User: The target is a type VII toxin-antitoxin system MntA family adenylyltransferase antitoxin from Vulcanisaeta.

Target sequence: MNQLLSLIDRSGIDPPTLNELLNRVFVKYGVVLAILFGSRARGGSAREDSDYDIAVLAKNPLNHEEVVGLVKDLADALGVPVDKVDLVDLGRAPNELVYVVLRDGVPIYAIDWELARRLIAHMYVRILGESDLDHVYYRVFRDRISKKRY

Starting minibinder: SQKEKLKKETEYTIEIMVKILKKRAKKYGLDYEDVYKMFEETKKDAKEEILEEIEEEGEVFTEVDIDMKLFDALFKFLLKLKKEAEKAKKQ

Co-folded model of the target and the binder:
Amino acid sequence: MNQLLSLIDRSGIDPPTLNELLNRVFVKYGVVLAILFGSRARGGSAREDSDYDIAVLAKNPLNHEEVVGLVKDLADALGVPVDKVDLVDLGRAPNELVYVVLRDGVPIYAIDWELARRLIAHMYVRILGESDLDHVYYRVFRDRISKKRY
Amino acid sequence: SQKEKLKKETEYTIEIMVKILKKRAKKYGLDYEDVYKMFEETKKDAKEEILEEIEEEGEVFTEVDIDMKLFDALFKFLLKLKKEAEKAKKQ
Repeated sequence: MNQLLSLIDRSGIDPPTLNELLNRVFVKYGVVLAILFGSRARGGSAREDSDYDIAVLAKNPLNHEEVVGLVKDLADALGVPVDKVDLVDLGRAPNELVYVVLRDGVPIYAIDWELARRLIAHMYVRILGESDLDHVYYRVFRDRISKKRY
Repeated sequence: SQKEKLKKETEYTIEIMVKILKKRAKKYGLDYEDVYKMFEETKKDAKEEILEEIEEEGEVFTEVDIDMKLFDALFKFLLKLKKEAEKAKKQ
């Protein structure tokens, strides 16, 4: 609750109402975990015209139509144009992007916060147990230097 | 309290970190018990840094936030471990 309030207070919508709107959207699409990342998650560095970078994990993989609908509904809830919302599907994203989301992101929604801990740990198993660690580190370092591709 | 959150690790989170450490120790030809002891020191240092952020900078962290920070510390530890194993191989 407090993290959501501090991260998206530029919405112009009362924070409890915004939280309710976002939660309804996430529930509608079967989202079990949502993480805000990118410039708006970093706090005072975000510009008012910056995109909302939102990563989601859903119960079932989202098809194209569901992604489009989710982006539209998030944009409506946030009070911004559709092109200001960038969505990452954590179930399909490459490990380097998942790591960036987990390193820099702030969880803003979970269906169950104990489940969220397990889901995050599972994503780390994929990254830390299975990935080429030099490749992940190199890609993450380049992204910091190349200024904010995420 | 946030200090209580720092002391709490779920059994699942511990199992996952142990699983990763065993896999990486085997991959690098290292003794798991030595690797575990090294990581426990790294984890202690990471928790102290988190506590500093709470007490000195006024940060507020959930249990999920703390988990994510500890896994990031594990990532950095594993990179260092790999480099050390590569040095030993060259000698």

All structures and binding effects here are model predictions, with no experiment behind them.

What happens with isoleucine in place of both Ala46 and Val64 in the binder?

Expert: Ala46 has no steady target contact, while Val64, in helix 4, rests on the target's Pro107, Trp113 and Arg117. The variant is predicted to bind more weakly. Ile64 trades Arg117 for Ile120, and the binder's Tyr12 and Ile16 lose contacts, so poorer packing along helix 2 may be responsible.

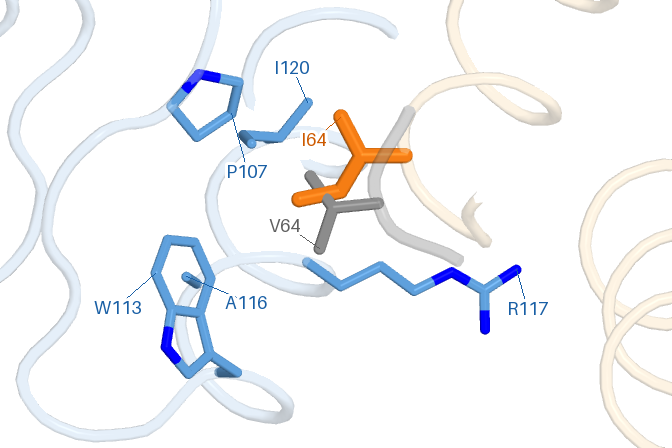
Isoleucine in place of Val64 near Pro107, Trp113 and Ile120, with old side chain gray, new orange and target residues blue. Only one of the repeated predictions is pictured each time, with dashes for its possible hydrogen bonds; the text follows the consensus of the predictions, so the two can differ.

User: And isoleucine in place of Val64, with serine in place of Asp31?

Expert: Val64 has those same partners, and Asp31 is a loop residue with no lasting target contact. Predicted affinity is far lower, and no reliable complex emerges. The original contacts don't explain so large a drop.

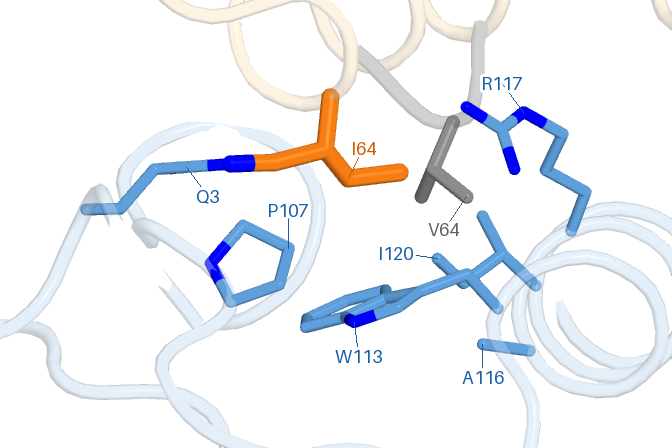
Isoleucine in place of Val64, with the target's Pro107, Trp113 and Arg117.

User: What about arginine in place of Glu63 and proline in place of Phe75?

Expert: In helix 4, Glu63 forms a salt bridge with the target's Arg117, and Phe75 contacts its Tyr99, Leu128, Leu133, Val136 and Tyr137. The modelled interaction gets much weaker, leaving the binder's placement uncertain. Proline probably disrupts the helix besides removing a large hydrophobic surface, and arginine could repel Arg117.

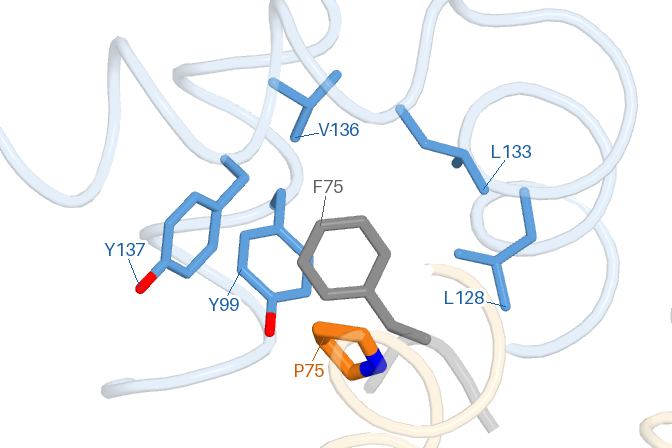
Proline in place of Phe75, overlaid on the parent's pose near the target's Tyr99, Leu128 and Leu133.

User: Suppose we put histidine in place of Ile20 and glutamate in place of Asp72.

Expert: Ile20, in helix 2, touches the target's Val125 and Leu128. Asp72 hydrogen-bonds to its Tyr99 and lies against Arg103. Predicted affinity is about the same, and the parent stays. His20 retains only Leu128, while the longer Glu72 keeps both partners and packs against Tyr99 too. Small gains and losses may cancel.

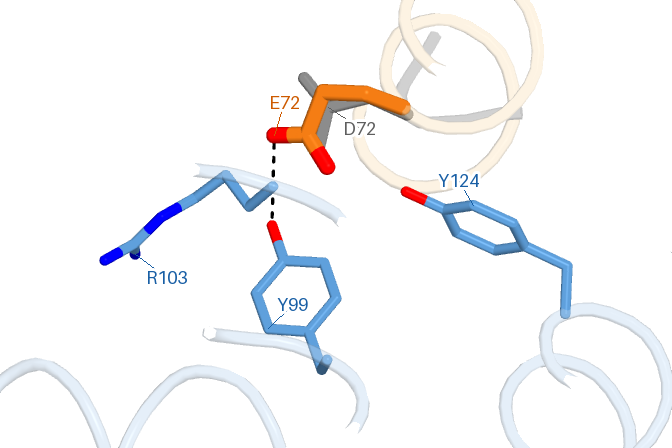
Glutamate in place of Asp72, with the target's Tyr99, Arg103 and Tyr124.

User: How does aspartate in place of Phe71 fare, with methionine in place of Leu79?

Expert: Phe71 lies against the target's Ala121 and Tyr124, and Leu79 against its Leu133 and Tyr137. This variant is predicted to bind far more weakly, with no dependable binding position. A short, charged side chain probably suits that nonpolar patch poorly, though methionine may contribute.

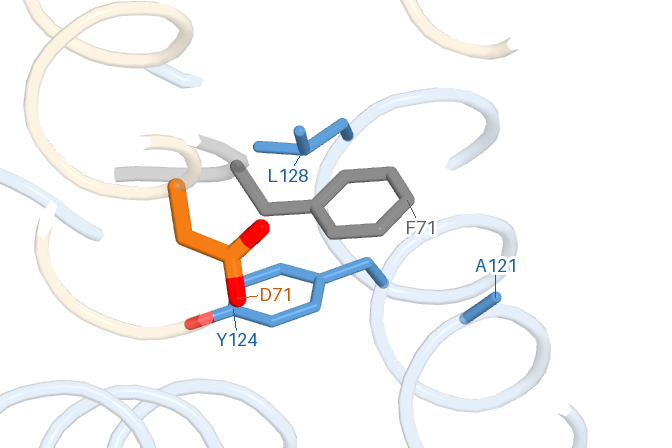
Aspartate in place of Phe71, overlaid on the parent's pose beside the target's Ala121 and Tyr124.

User: What about glutamate in place of Tyr12 and phenylalanine in place of Arg24?

Expert: Both belong to helix 2. Tyr12 touches the target's Arg118 and Ala121, while Arg24 hydrogen-bonds to the backbone of its Leu128 and Ser131 and touches Leu133. Predicted affinity increases, making this the new parent. The binder shifts, bringing its Ile16 onto the target's Arg117 and Arg118. Phe24 keeps Leu133, a natural partner for a nonpolar ring, but Glu12 lands beside the like-charged Glu114 of the target. The gain may come from the overall repositioning.

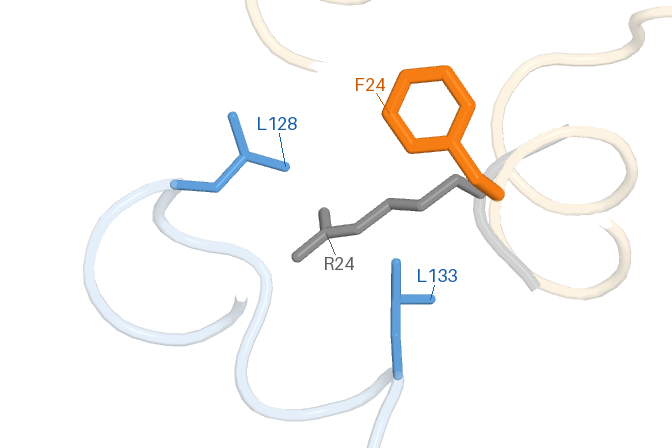
Phenylalanine in place of Arg24 near the target's Leu128 and Leu133, with the old binder overlaid on the new pose.

User: Now tyrosine in place of Asp65 and glutamine in place of Lys82?

Expert: Asp65 hydrogen-bonds to the target's Gln3. Lys82 bonds to the backbone of its Leu128 and forms a salt bridge with Glu130. The modelled interaction is essentially unchanged, so the parent is kept. In a shifted pose, Tyr65 meets the target's Val106 and Pro107, and Gln82 bonds to its Leu133 backbone, perhaps offsetting the lost contacts.

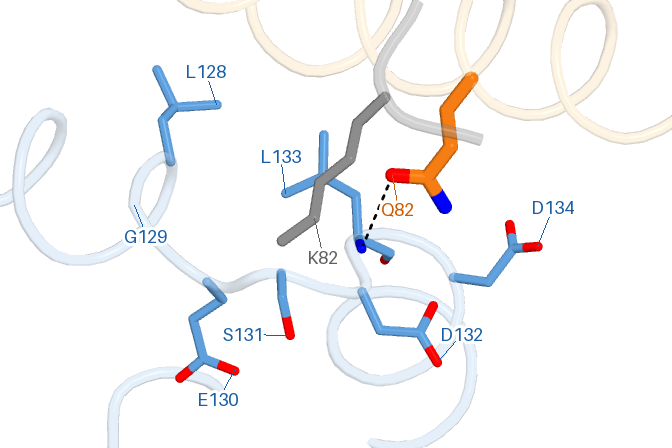
Glutamine in place of Lys82, with the target's Leu128, Glu130 and Leu133.

User: Take tyrosine in place of Phe24, leucine in place of Met68 and aspartate in place of Phe71.

Expert: On the target, Phe24 touches Leu133, Met68 reaches Leu102, Pro107 and Ile120, and Phe71 covers Arg117, Ile120, Ala121 and Tyr124. Predicted affinity falls sharply, and the model cannot place the binder reliably. Burying aspartate is again a plausible cause, although branched leucine might also fit less well than flexible methionine.

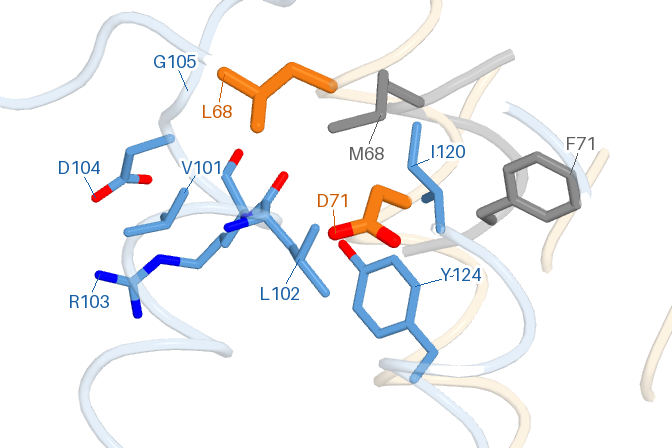
Aspartate in place of Phe71 and leucine in place of Met68, overlaid on the parent's pose near the target's Leu102, Ile120 and Tyr124.

User: What of valine in place of Glu59 and serine in place of Thr62?

Expert: Both are loop residues. Glu59 has no steady partner, and Thr62 only grazes the target's Gln3. The variant is predicted to bind much more weakly. Neither position changes its contacts, though the binder's Lys23 loses a hydrogen bond to the target's Leu133 and Phe71 loses the target's Ile120. That hardly explains the size of the effect.

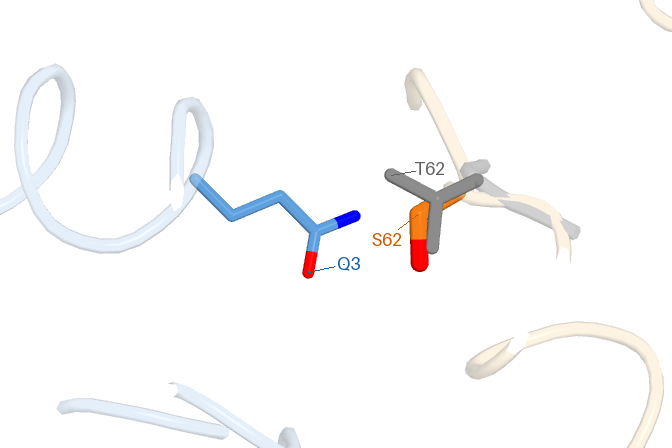
Serine in place of Thr62, with the target's Gln3.

User: And lysine in place of Glu48, with isoleucine in place of Val64?

Expert: Glu48, in helix 3, makes no regular target contact, and Val64 now touches the target's Pro107 and Trp113. The modelled interaction gets stronger, and both substitutions are carried forward. Ile64 adds Arg117, while Lys48 still has no partner. Extra packing could help, but isoleucine also appears in two variants with lower predicted affinity, so any benefit seems to depend on context.

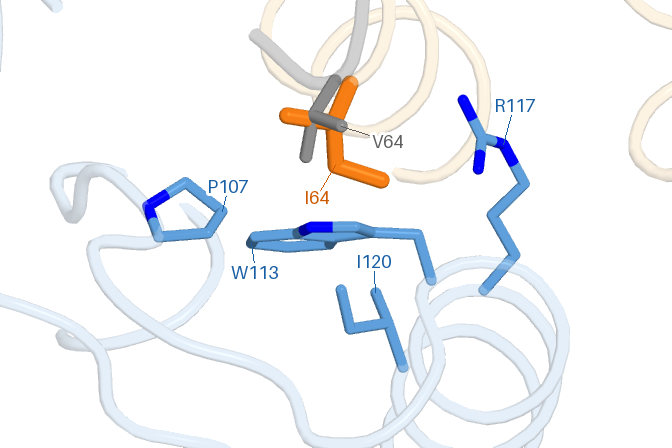
Isoleucine in place of Val64, with the target's Pro107, Trp113 and Arg117.

User: What happens with glutamine in place of Lys23 and leucine in place of both Phe71 and Phe75?

Expert: Lys23 touches the target's Leu133. Phe71 contacts its Arg117, Ala121 and Tyr124, and Phe75 its Tyr99, Tyr124, Ile127 and Leu128. Predicted affinity is much lower. The pose shifts, Gln23 loses contact, Leu71 keeps only Tyr124 and Leu75 gives up Ile127. The binder's Lys27 and Tyr28 also lose the target's Glu130. Leucine, though hydrophobic, may be too small to replace these rings.

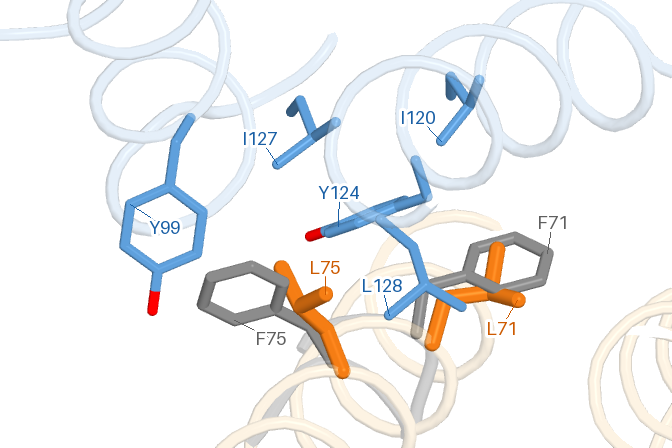
Leucine in place of Phe71 and Phe75 near the target's Tyr99, Tyr124 and Leu128, with the old binder overlaid on the new pose.

User: How about alanine in place of Met68 and glutamate in place of Asp72?

Expert: Met68 sits among the target's Leu102, Pro107 and Ile120, and Asp72 hydrogen-bonds to its Tyr99 and Tyr124. Predicted affinity decreases steeply, with no trustworthy pose. Since Glu72 is tolerated in an earlier variant, the likelier cause is alanine leaving a hydrophobic site unfilled.

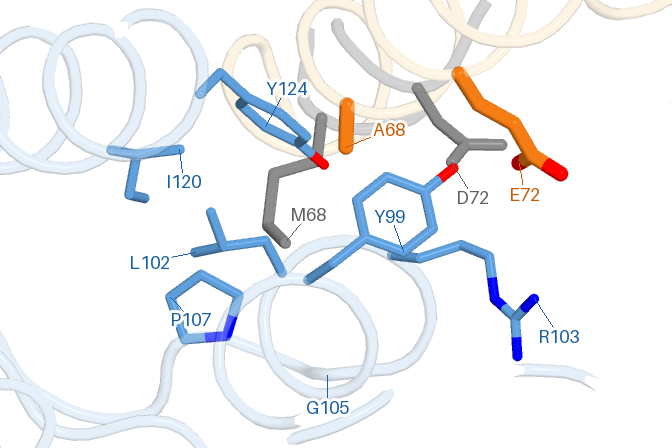
Alanine in place of Met68 and glutamate in place of Asp72, with the target's Tyr99, Leu102, Ile120 and Tyr124.

User: Consider arginine in place of Ile14, methionine in place of Ile64 and glutamate in place of Asp72.

Expert: Ile14 has no steady target contact. Ile64 touches the target's Pro107, Trp113 and Arg117, and Asp72 bonds to those two tyrosines. This variant is predicted to bind more tightly and becomes the parent. Arg14 finds no partner, and Met64 keeps the same ones. Glu72 still bonds to Tyr99 and packs against Arg103 and Tyr124, while the binder's Phe71 regains the target's Ile120. Longer, flexible side chains may settle better here, but no single substitution can be credited.

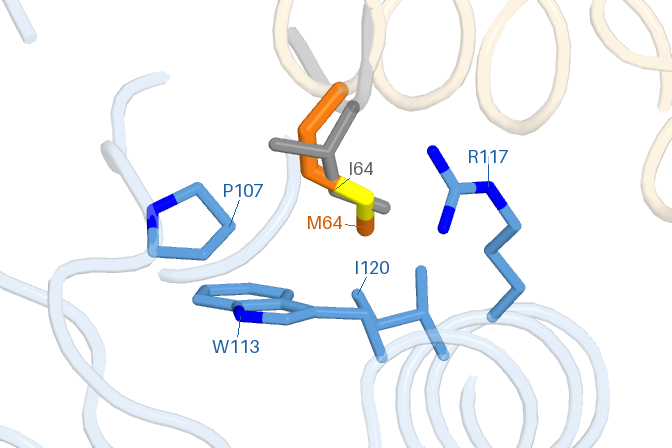
Methionine in place of Ile64, with the target's Pro107, Trp113, Arg117 and Ile120.

User: What about aspartate in place of Glu12 and arginine in place of Tyr28?

Expert: Glu12 lies on the target's Arg117, near its Glu114, and Tyr28 hydrogen-bonds to its Glu130. The modelled interaction gets weaker. Arg28 forms a salt bridge with Glu130, but the binder's Lys82 loses packing there. The shorter Asp12 leaves Arg117 and touches Glu114, so repulsion may outweigh the new bridge.

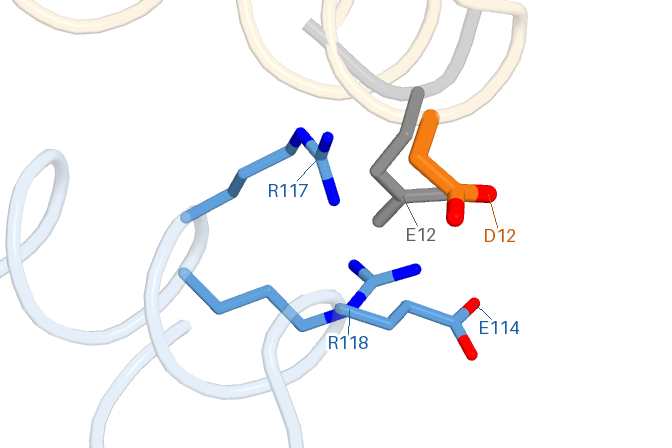
Aspartate in place of Glu12, with the target's Glu114, Arg117 and Arg118.

User: And methionine in place of Phe61, with tyrosine in place of Glu72?

Expert: Phe61, in a loop, has no consistent partner, while Glu72 contacts the target's Tyr99, Arg103 and Tyr124. Predicted affinity barely moves, and the parent stands. Met61 makes no steady contact, and Tyr72 keeps all those partners, including the Tyr99 hydrogen bond. A negative charge therefore seems dispensable here.

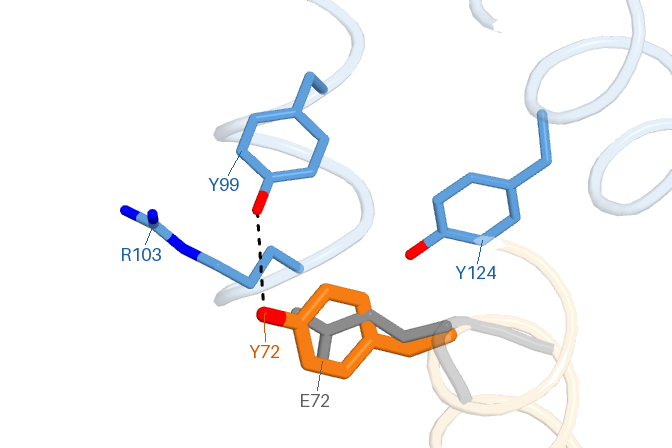
Tyrosine in place of Glu72, with the target's Tyr99, Arg103 and Tyr124.

User: Suppose we use alanine in place of Met68 and leucine in place of Phe75.

Expert: On the target, Met68 contacts Leu102, Pro107 and Ile120, and Phe75 contacts Tyr99, Tyr124, Ile127 and Leu128. The variant is predicted to bind far more weakly, and its placement is unresolved. Shrinking both side chains probably strips away too much hydrophobic contact.

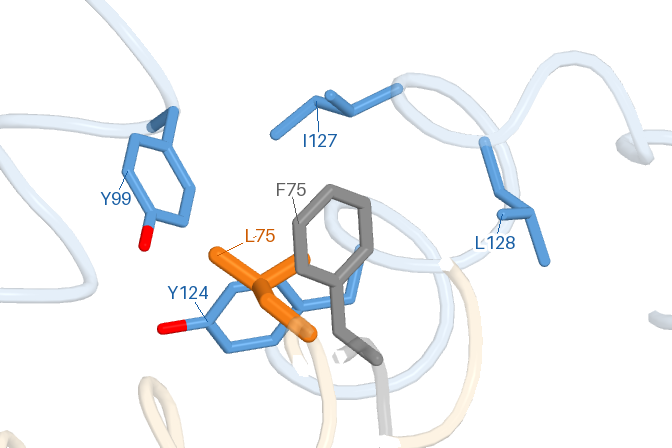
Leucine in place of Phe75, overlaid on the parent's pose near the target's Tyr99, Tyr124 and Leu128.

User: What about tyrosine in place of Glu59, tryptophan in place of Asp67 and methionine in place of Phe75?

Expert: Glu59 brushes the target's Asn2 and Arg42, Asp67 forms a salt bridge with its Arg117, and Phe75 occupies the same hydrophobic patch. Predicted affinity is far lower, without a credible pose. Tryptophan cannot keep the salt bridge and methionine lacks a flat ring, so either could be responsible, as could the loop substitution.

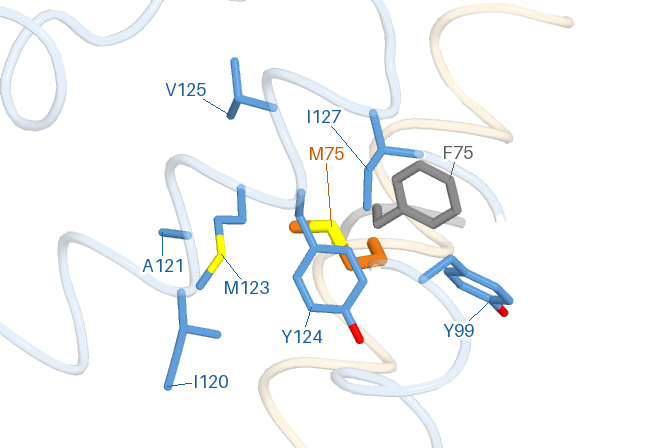
Methionine in place of Phe75, overlaid on the parent's pose near the target's Tyr99, Tyr124 and Ile127.

User: And tyrosine in place of Phe24, with arginine in place of Glu59?

Expert: Phe24 rests on the target's Leu133, and Glu59 makes those same glancing contacts. Predicted affinity decreases. Arg59 has no steady partner, and Tyr24 touches the target's Leu128 instead. The binder's Lys23 loses packing on Leu133, and its Lys27 loses a salt bridge to the target's Glu130. The added hydroxyl may unsettle this stretch of helix 2.

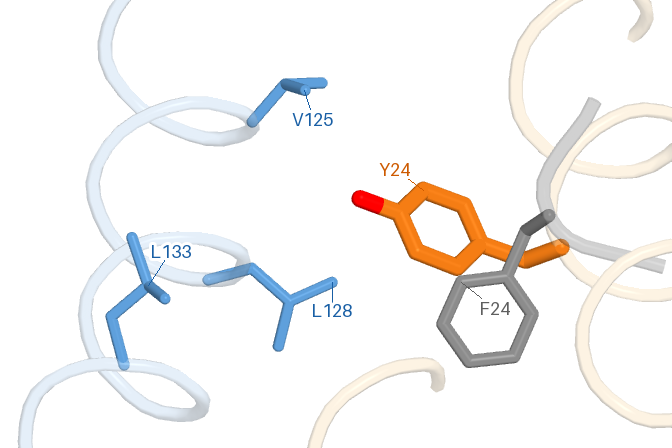
Tyrosine in place of Phe24, with the target's Val125, Leu128 and Leu133.

User: Which design comes out best, and what does this target want?

Expert: The best is the current parent, which differs from the start by Glu12, Arg14, Phe24, Lys48, Met64 and Glu72. It is predicted to bind far more tightly than the start, with a confidently modelled interface.

Final sequence: SQKEKLKKETEETREIMVKILKKFAKKYGLDYEDVYKMFEETKKDAKKEILEEIEEEGEVFTEMDIDMKLFEALFKFLLKLKKEAEKAKKQ

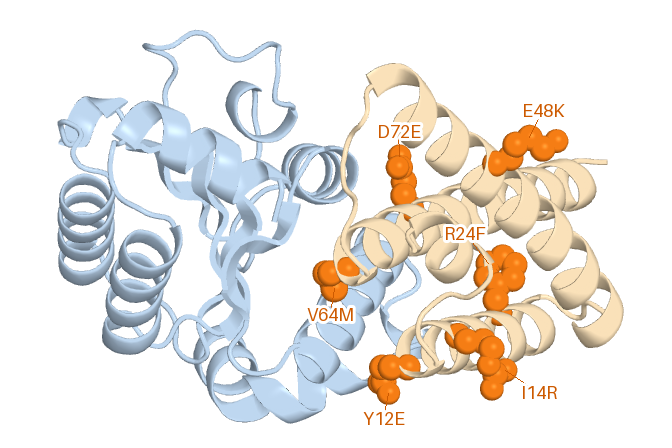
The final complex, with the target pale blue, the binder pale orange and side chains that differ from the start as orange spheres.

The predictions favor a hydrophobic face on the binder's helix 4: Met68 against the target's Leu102, Pro107 and Ile120, and Phe71 and Phe75 around its Tyr124. Every variant replacing one of these has much lower predicted affinity, though each carries more than one substitution. Nearby, binder position 64 suits a nonpolar side chain such as methionine against the target's Pro107 and Trp113. Position 72 accepts aspartate, glutamate or tyrosine, each hydrogen-bonding to the target's Tyr99.

Around that core, the favored design sets Phe24 on the target's Leu133, pairs Asp67 with the target's Arg117, and surrounds the target's Glu130 with Lys27, Tyr28 and Lys82.

The predictions argue against smaller side chains at binder positions 68, 71 and 75, especially aspartate at 71 or proline at 75. More tentatively, they disfavor aspartate at 12, tyrosine at 24 and replacing Glu59, whose faint contacts don't explain why variants lacking it fare poorly.